# Designing a minibinder for a PcfK-like protein

The target is a PcfK-like protein from unclassified Caudoviricetes, or possibly one domain of it.

Target sequence: MSEWTAKAAARLEDECKSGKFDKYGSAMKQAVKTALLDFCRQDDEFAQAVVQGGSFTDCMTAVGKKVKNGSISDLDAYSAAVGFYFPGARISFEMRIELCEHDGDEISRDSLLVDLSAFL

Starting binder sequence: GRYAYGGGSIFVYVDEDDDDDIYAAMYFFRGEWYLTINDETYEVTLTRRQARNARETFEAFIRAYKAAR

Predicted complex (target, then binder):
Amino acid sequence: MSEWTAKAAARLEDECKSGKFDKYGSAMKQAVKTALLDFCRQDDEFAQAVVQGGSFTDCMTAVGKKVKNGSISDLDAYSAAVGFYFPGARISFEMRIELCEHDGDEISRDSLLVDLSAFL
Amino acid sequence: GRYAYGGGSIFVYVDEDDDDDIYAAMYFFRGEWYLTINDETYEVTLTRRQARNARETFEAFIRAYKAAR
């Protein structure tokens, strides 16, 4: 792990914990932080941009502006965050197929009811 | 892992009335579902039906959370 990656991770964790976010930023900060940490590990120049860039709270403000009807595509959210720190950077992804496996033939028939025991 | 984050949505809920101050999101990342409510993040296991109806599942989580407080 590079020194830039370690510094970027520390900065993102600290600002995610201590920053003041609007409501959309508060809702999404954990998802976006997780992706940015992964990108910092992928590219040391991006990690440097995170260390030397604007605040994570301002990043999340930019991401929150893209929410429509209670959702945003993950690619749009991550692209907005990356572009905040490194203007002109782009995210690429690879699509993979996964063929059906033996252990994938079991199908849950549960209703959409949910259990709160994991939360309280 | 590679850079295959695409094709999903981050579902977001914010309480517009401010009295309850609920902010939440549900998202899929690197093979797992996560639910964040008011700075607490949980890895959640969704059934195949729940995952296929992820927006409705998220809304059901929010309704259940509101009812339990």
């Amino acid at each position: 792990m590079s020194e830039w990656t370690a510094k970027a991770a520390a900065r993102l964790e600290d600002e995610c914990k201590s920053g003041k976010f609007d409501k959309y930023g508060s809702a999404m900060k954990q998802a976006v932080k997780t992706a940015l940490l992964d990108f910092c590990r992928q590219d040391d120049e991006f990690a440097q941009a995170v260390v030397q860039g604007g605040s994570f709270t301002d990043c999340m403000t930019a991401v929150g502006k893209k929410v429509k009807n209670g959702s945003i595509s993950d690619l749009d959210a991550y692209s907005a965050a990356v572009g905040f720190y490194f203007p002109g950077a782009r995210i690429s992804f690879e699509m993979r197929i996964e063929l059906c496996e033996h252990d994938g033939d079991e199908i849950s028939r549960d209703s959409l009811l949910v259990d709160l025991s994991a939360f309280l | 892992g590679r850079y295959a984050y695409g094709g999903g949505s981050i579902f977001v809920y914010v309480d517009e009335d401010d009295d309850d101050d609920i902010y939440a999101a549900m998202y899929f990342f690197r093979g797992e579902w996560y639910l964040t409510i008011n700075d607490e993040t949980y890895e959640v296991t969704l059934t195949r039906r729940q995952a296929r109806n992820a927006r409705e599942t998220f809304e059901a989580f929010i309704r259940a959370y509101k009812a339990a407080r």

All the structures and outcomes described here are computed predictions, and none has been measured in an experiment.

## The loops and helices

Q: Round 1 makes the change D18P in a loop of the starting binder. What happens?

A: Predicted binding is essentially unchanged, so the starting design remains the running best. D18 forms a salt bridge with target K23, which the uncharged proline gives up as the binder repositions. That bridge appears dispensable, as ion pairs exposed to water often are.

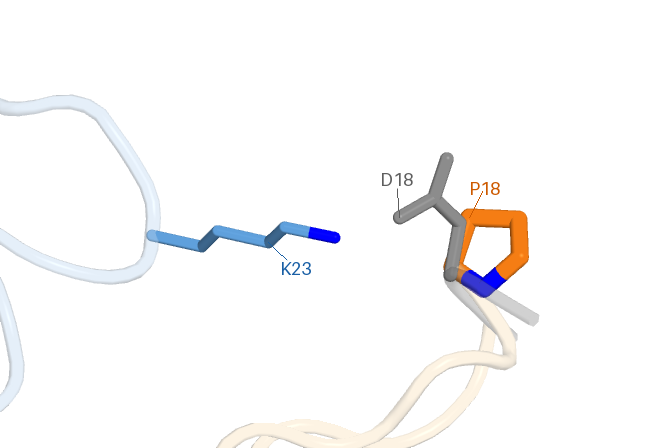
D18P beside target K23, with the old side chain in gray, the new one in orange and target residues in blue. These views use one predicted model apiece and draw its polar contacts as dashes; the description keeps to bonds found in a majority of the models.

Q: What comes of R49H/F61E, one change in each binder helix, in round 2?

A: Computed binding stays about level. R49 only grazes target S108, D110 and L112, while F61 rests against target V114. Neither replacement keeps a lasting contact. The binder also moves, parting its Y42 from target F119 and its A64 from target L116, which suggests some latitude around the target's C-terminal end.

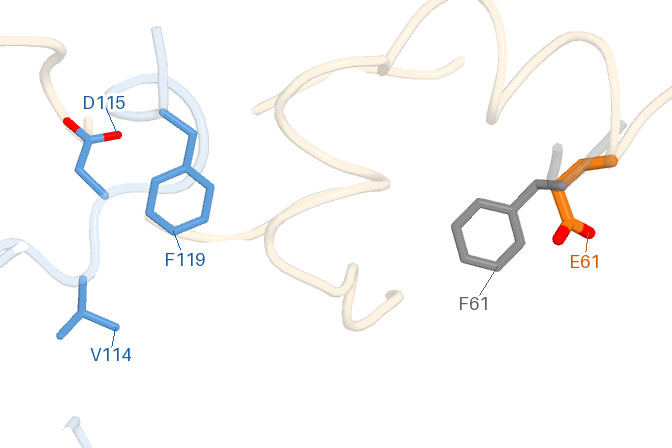
F61E with target V114, D115 and F119.

Q: Round 3 tries G6A/F29N, in a loop and the second strand. How does it fare?

A: Predicted binding is reduced. The F29 ring lies against target T34 and A35, whereas the smaller, polar asparagine only skims T34 and D38. A6 loses glycine's faint touch on target D74, and the binder again slips off target V114, L116 and F119. Losing the ring's nonpolar surface is a plausible cause, though the changes are not tested separately.

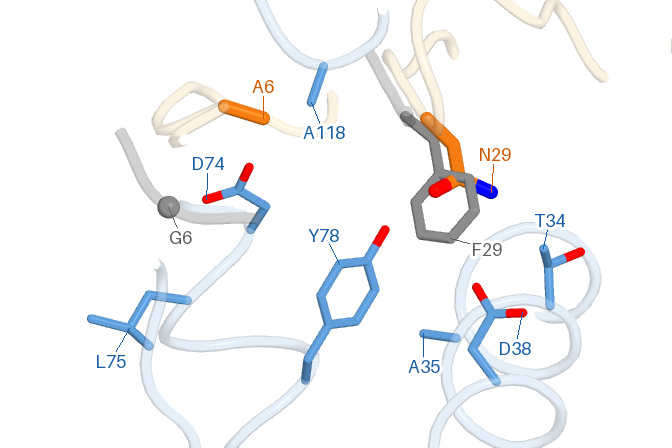
G6A/F29N with target T34, A35, D38, D74 and Y78 among the residues drawn.

## Along the strands

Q: How about S9D/V44I/A64E, spread over the first strand, a loop and the second helix, in round 4?

A: This is a better predicted binder, and it becomes the running best. D9 keeps serine's light contact with target I72, S73 and D74 and extends it to S71. Binder position 44 has no stable partner before or after, and E64 gives up alanine's packing against target L116. These contacts do not explain the gain.

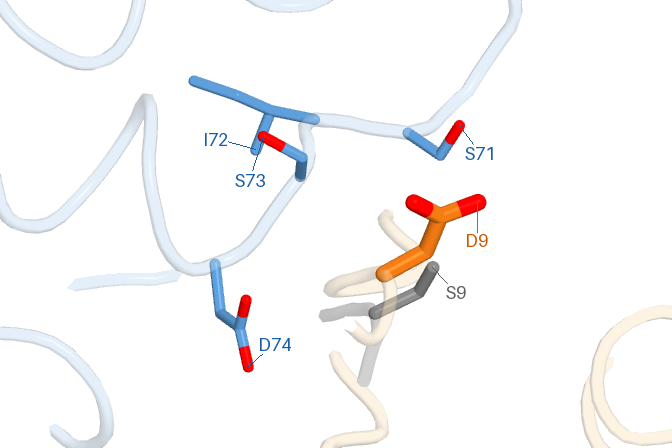
S9D alongside target S71, I72, S73 and D74.

Q: Round 5 applies G6S/I10V/V14D to the first strand and the loop before it. What is the result?

A: Computed binding goes down sharply. I10 nestles against target M28, D74 and Y78; the shorter valine keeps the backbone hydrogen bond to target I72 but no longer reaches Y78. V14 packs against target K23 and Y24, and aspartate substitutes a salt bridge and a hydrogen bond, respectively. S6 loses a glancing contact with target F93, and the binder resettles. The new polar bonds may not repay the lost nonpolar packing, but no single change can be blamed.

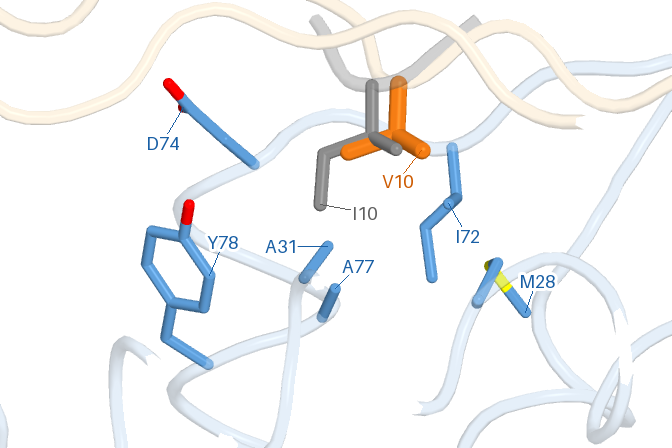
I10V among target M28, A31, I72, D74, A77 and Y78.

Q: What does I10G do on its own in round 6?

A: It is computed to be strongly unfavorable. Glycine retains the backbone bond to target I72 and adds hydrogen bonds to S71 and D74, but the packing against M28, D74 and Y78 is gone. Binder F11 and R55 also lose their hold on target S71. Backbone pairing alone seems insufficient: this site probably needs a hydrophobic side chain to fill it, and flexible glycine may also loosen the strand.

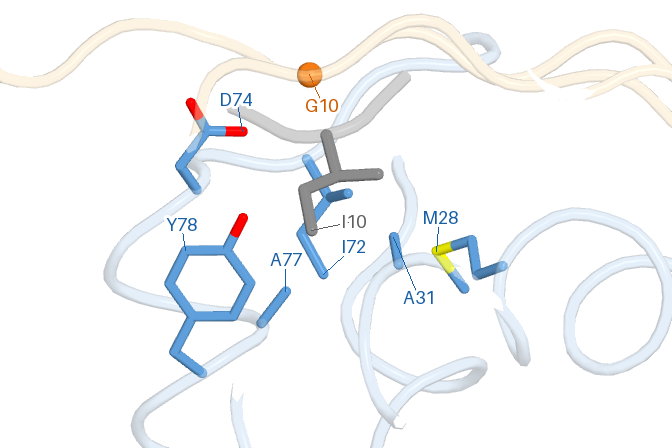
I10G surrounded by target M28, A31, I72, D74, A77 and Y78.

Q: Round 7 brings R2E/A25G, near the N-terminus and in the second strand. Where does that lead?

A: It gives a much poorer predicted binder. Binder position 2 trades a slight contact with target E98 for one with R96, and position 25 just brushes target A27 either way. Elsewhere, binder I10 loses its packing against target Y78, as does binder R30 against target D38. The local contacts explain little, though glycine could be destabilizing the sheet.

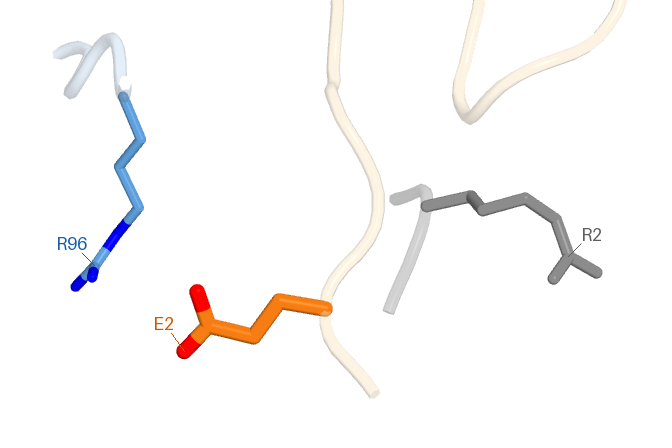
R2E near target R96, with the old binder overlaid on the new pose.

Q: And V12I/A24G, in the first and second strands, in round 8?

A: Computed binding goes down. Isoleucine keeps valine's contacts with target Y24 and M28 and its backbone bond to G70, while adding packing against V67, G70 and S71. Binder position 24 still only skims target A27. However, the binder moves, pulling its I10 off target M28 and Y78 and its F11 off target S71. Either the extra bulk or the new glycine might disturb the fit.

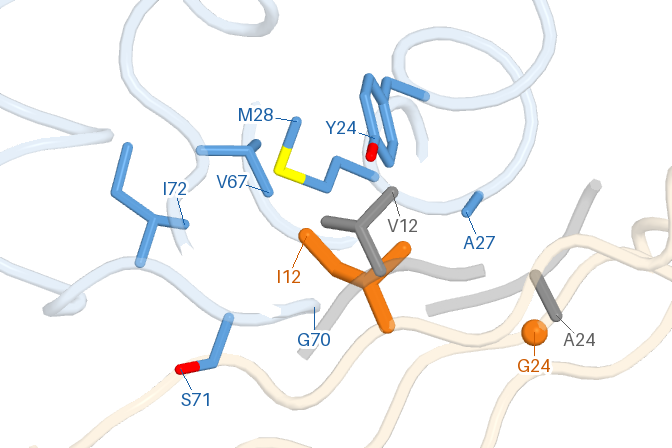
V12I/A24G with target Y24, A27, M28, V67, G70, S71 and I72.

## Around the sheet

Q: Round 9 tests E16K/R55H, in a loop and the second helix. What follows?

A: The pair is computed to be unfavorable. R55 hydrogen-bonds to target S71 and the backbone of N69, and the shorter histidine holds neither. Binder position 16 stays at the fringe of target K23, now with a like charge. As the binder shifts, its F11 also leaves target S71. Arginine's reach may matter, although the charge reversal could contribute.

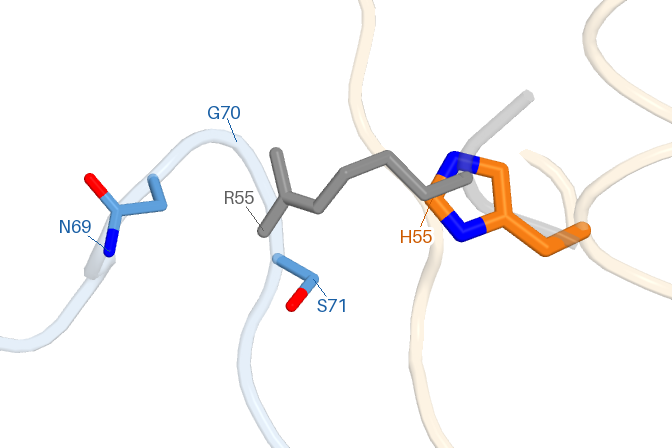
R55H next to target N69, G70 and S71.

Q: What is the effect of D15E, in the first strand, in round 10?

A: Predicted binding is improved, and E15 joins the running best. The hydrogen bond between the D15 backbone and target K23 disappears, and glutamate finds no regular partner. The binder settles differently, however, with its Y23 now against target K23. The benefit may be indirect, but that same contact also appears in rounds 5 to 7, so it is hardly a full explanation.

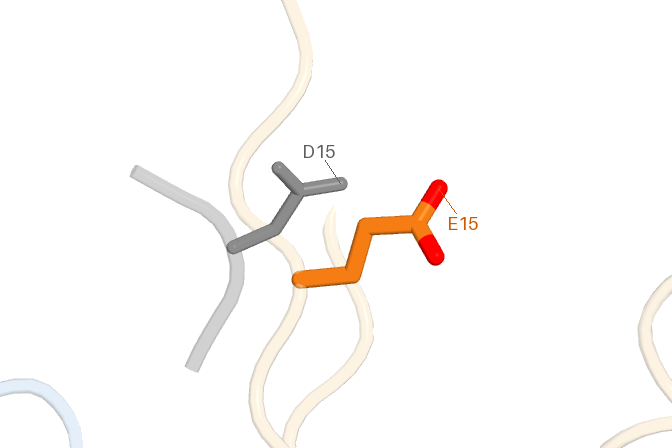
D15E, with no target residue near enough to draw.

Q: Round 11 puts Y3P into the N-terminal loop. Does it matter?

A: Hardly: predicted binding is about the same, and the change is not kept. Y3 has only a marginal contact with target E98, and proline has none that persists. Farther away, binder A60 and E64 meet target V114, and binder Y65 meets target L116, without a net gain.

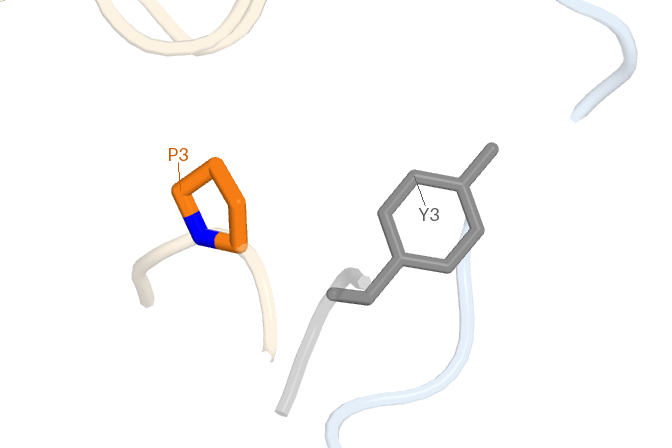
Y3P, with the old binder overlaid on the new pose and no target residue close enough to show.

Q: How does G7L/V12Q, in the same loop and the first strand, play out in round 12?

A: Predicted binding is greatly reduced. L7 gains packing against target L75 and F93. Q12 keeps the backbone bond to target G70 and touches A27, M28 and V67, but in the altered pose neither it nor binder V14 lies against target Y24. A polar amide probably suits this nonpolar patch poorly, though leucine may also strain a loop that had glycine's freedom.

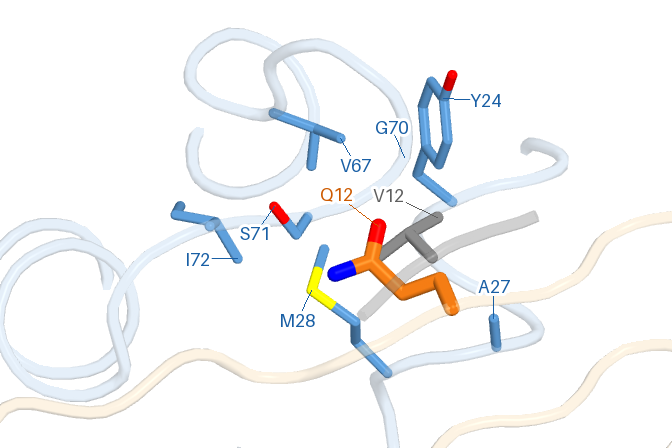
V12Q among target Y24, A27, M28, V67, G70, S71 and I72.

## The sheet face and the helices

Q: Round 13 introduces Y27W/F61L, in the second strand and second helix. What happens?

A: Computed binding goes up, and both changes enter the running best. Y27 sits on target A31, while the larger tryptophan covers Q30 as well. F61 has by now drifted out of stable contact, and leucine restores packing against target V114. Both plausibly bury more surface, so this round cannot divide the credit.

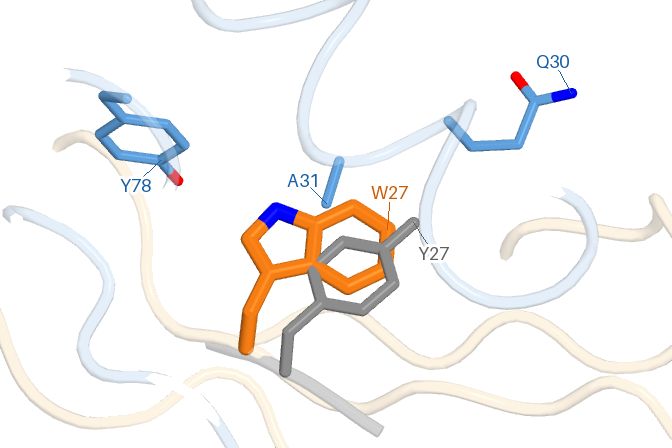
Y27W with target Q30, A31 and Y78.

Q: What about T36S/R49E, in the third strand and first helix, in round 14?

A: Predicted binding is effectively unchanged, and neither change is retained. T36 lightly touches target A27 and Q30, and serine settles against Q30 as the binder adjusts. Binder position 49 has no firm contact with either charge, which may be why the reversal is tolerated.

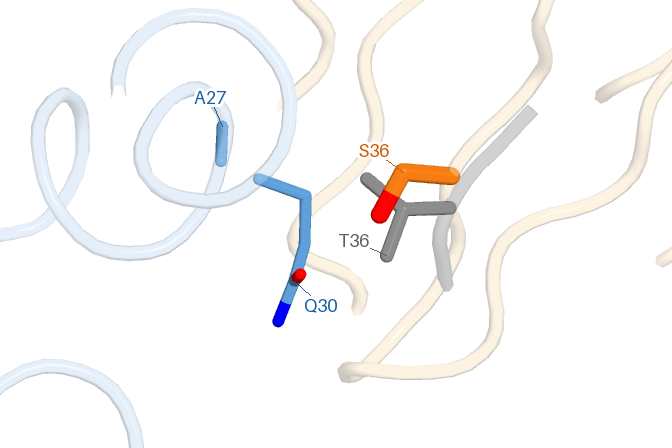
T36S beside target A27 and Q30.

Q: Round 15 combines Y3S/R49E/L61F, across the N-terminal loop and both helices. How does it compare?

A: It roughly ties the running best in computed binding and is set aside. S3 drops tyrosine's faint contacts with target E94 and R96, and E49 remains unengaged. F61 exchanges leucine's packing against target V114 for a brush with L116. Since phenylalanine returns at no evident cost, W27 looks the likelier source of round 13's gain, though the accompanying changes leave some doubt.

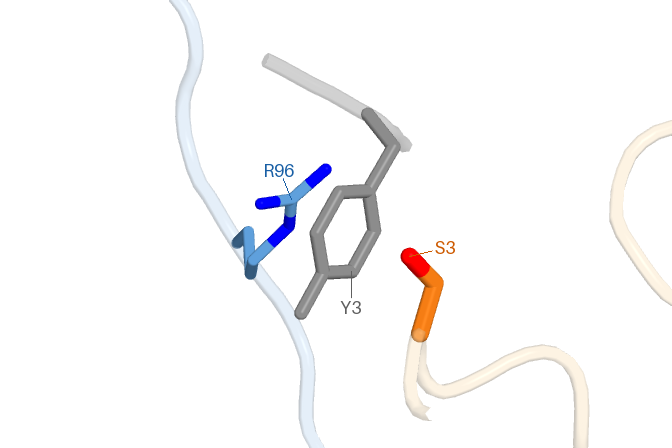
Y3S near target R96, with the old binder superimposed on the new pose.

## The first strand and N-terminal loop

Q: What does G8Y/R55T, just before the first strand and in the second helix, do in round 16?

A: The result is a poorer predicted binder. Y8 preserves glycine's backbone hydrogen bonding to target D74, but its ring adds no packing. T55 loses arginine's bonds to target N69 and S71, while binder F11 and V14 come away from target S71 and Y24, respectively. The echo of round 9 points toward R55, although neither round changes it alone.

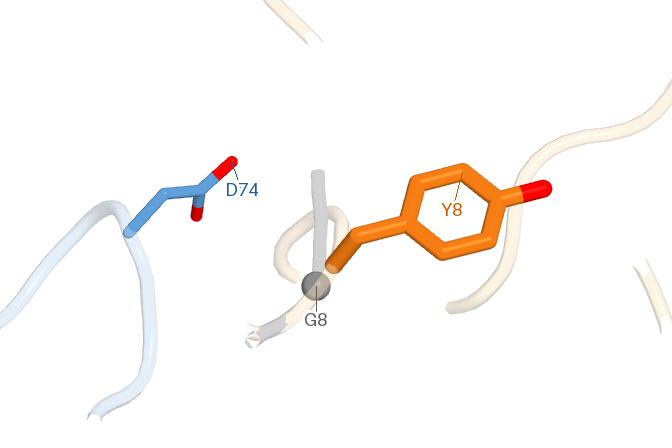
G8Y next to target D74.

Q: Round 17 tries R2M/I10S/L61F, in the N-terminal loop, first strand and second helix. What is the outcome?

A: Predicted binding is reduced. S10 hydrogen-bonds to target D74 and stays paired with I72, but forfeits isoleucine's packing against M28, D74 and Y78. M2 picks up target I97, and F61 lets go of target V114. New contacts elsewhere, including binder W27 with target T34, do not make up the difference. As with valine and glycine, an underfilled site around binder position 10 is a likely cause.

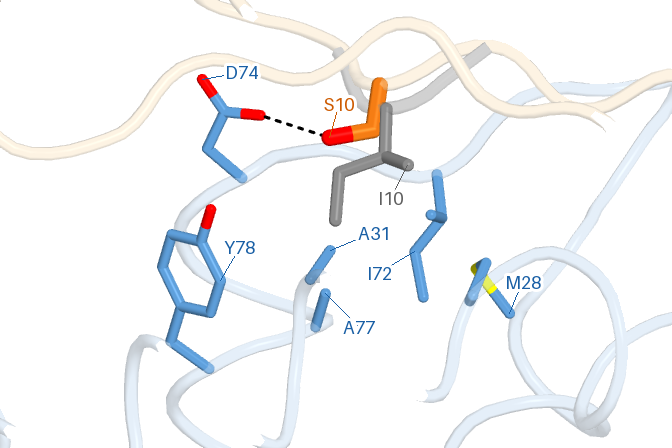
I10S amid target M28, A31, I72, D74, A77 and Y78.

Q: Where does D9L/Y42T, in the first and fourth strands, lead in round 18?

A: Computed binding holds roughly steady, so the running best stands. D9 now both touches and hydrogen-bonds to target S71, and leucine keeps only the packing. T42 meets target F119 as tyrosine does. Binder I10 gains packing against target I72, while binder F11 loses target S71. Neither the aspartate's bond nor the tyrosine's ring seems essential.

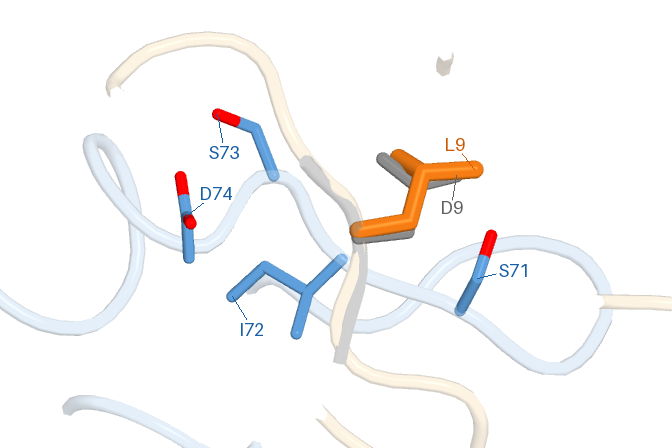
D9L alongside target S71, I72, S73 and D74.

Q: Round 19 alters the N-terminal loop with Y3S/G7P. What does that do?

A: Predicted binding is much the same, and the pair is not carried forward. S3 again sheds slight contacts with target E94 and R96. P7 leans on target F93, where glycine only grazes D74, and binder R30 gains packing against target D38. The added contacts bring no clear advantage.

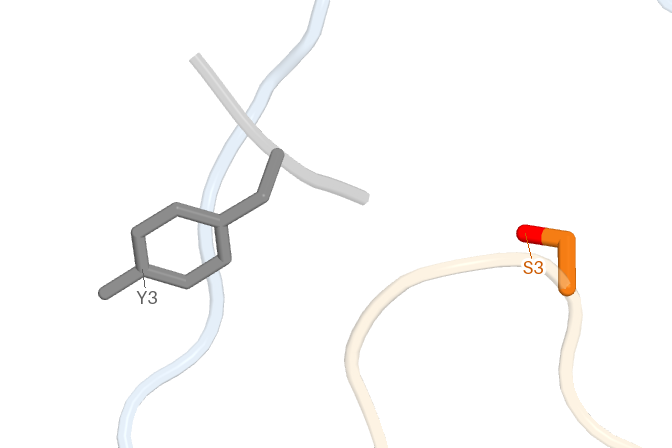
Y3S, with the old binder placed on the new pose and no target residue near enough to appear.

## The whole interface

The overall best design comes from round 13 and carries S9D/D15E/Y27W/V44I/F61L/A64E. It is a far better predicted binder than the starting design, and its interface is modelled with confidence.

Final binder sequence: GRYAYGGGDIFVYVEEDDDDDIYAAMWFFRGEWYLTINDETYEITLTRRQARNARETFEALIREYKAAR

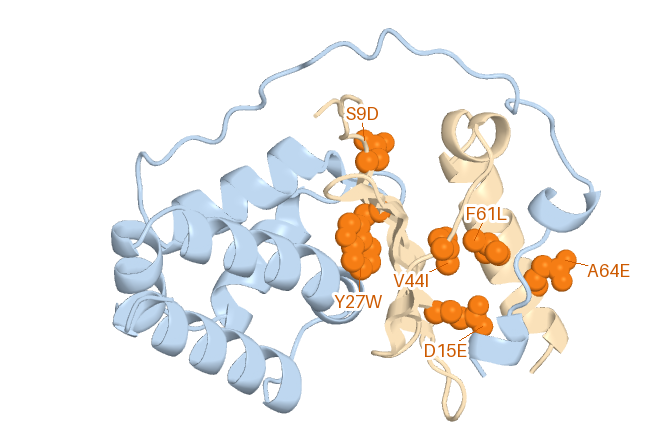
The final complex, with the target in pale blue, the binder in pale orange and side chains that differ from the start as orange spheres.

The predictions favor a binder whose backbone at positions 8, 10 and 12 pairs with target D74, I72 and G70, supported by well-fitted hydrophobic side chains. The clearest case is binder I10, against target M28 and Y78. Combined changes also point to compact valines at binder positions 12 and 14, around target Y24.

Along the target helix from Q30 to D38, the predictions lean toward aromatic rings, as in binder W27 and F29. They also favor glutamate over aspartate at binder position 15 and appear to prefer a long hydrogen-bond donor, R55, facing target N69 and S71. Binder positions 3, 9, 18, 36, 42, 49 and 61 are more forgiving.

The changes to avoid, on these predictions, are small or polar replacements at binder positions 10, 12, 14 and 29, new glycines in the strands, and added contacts that come at the expense of packing against target Y24, M28 and Y78.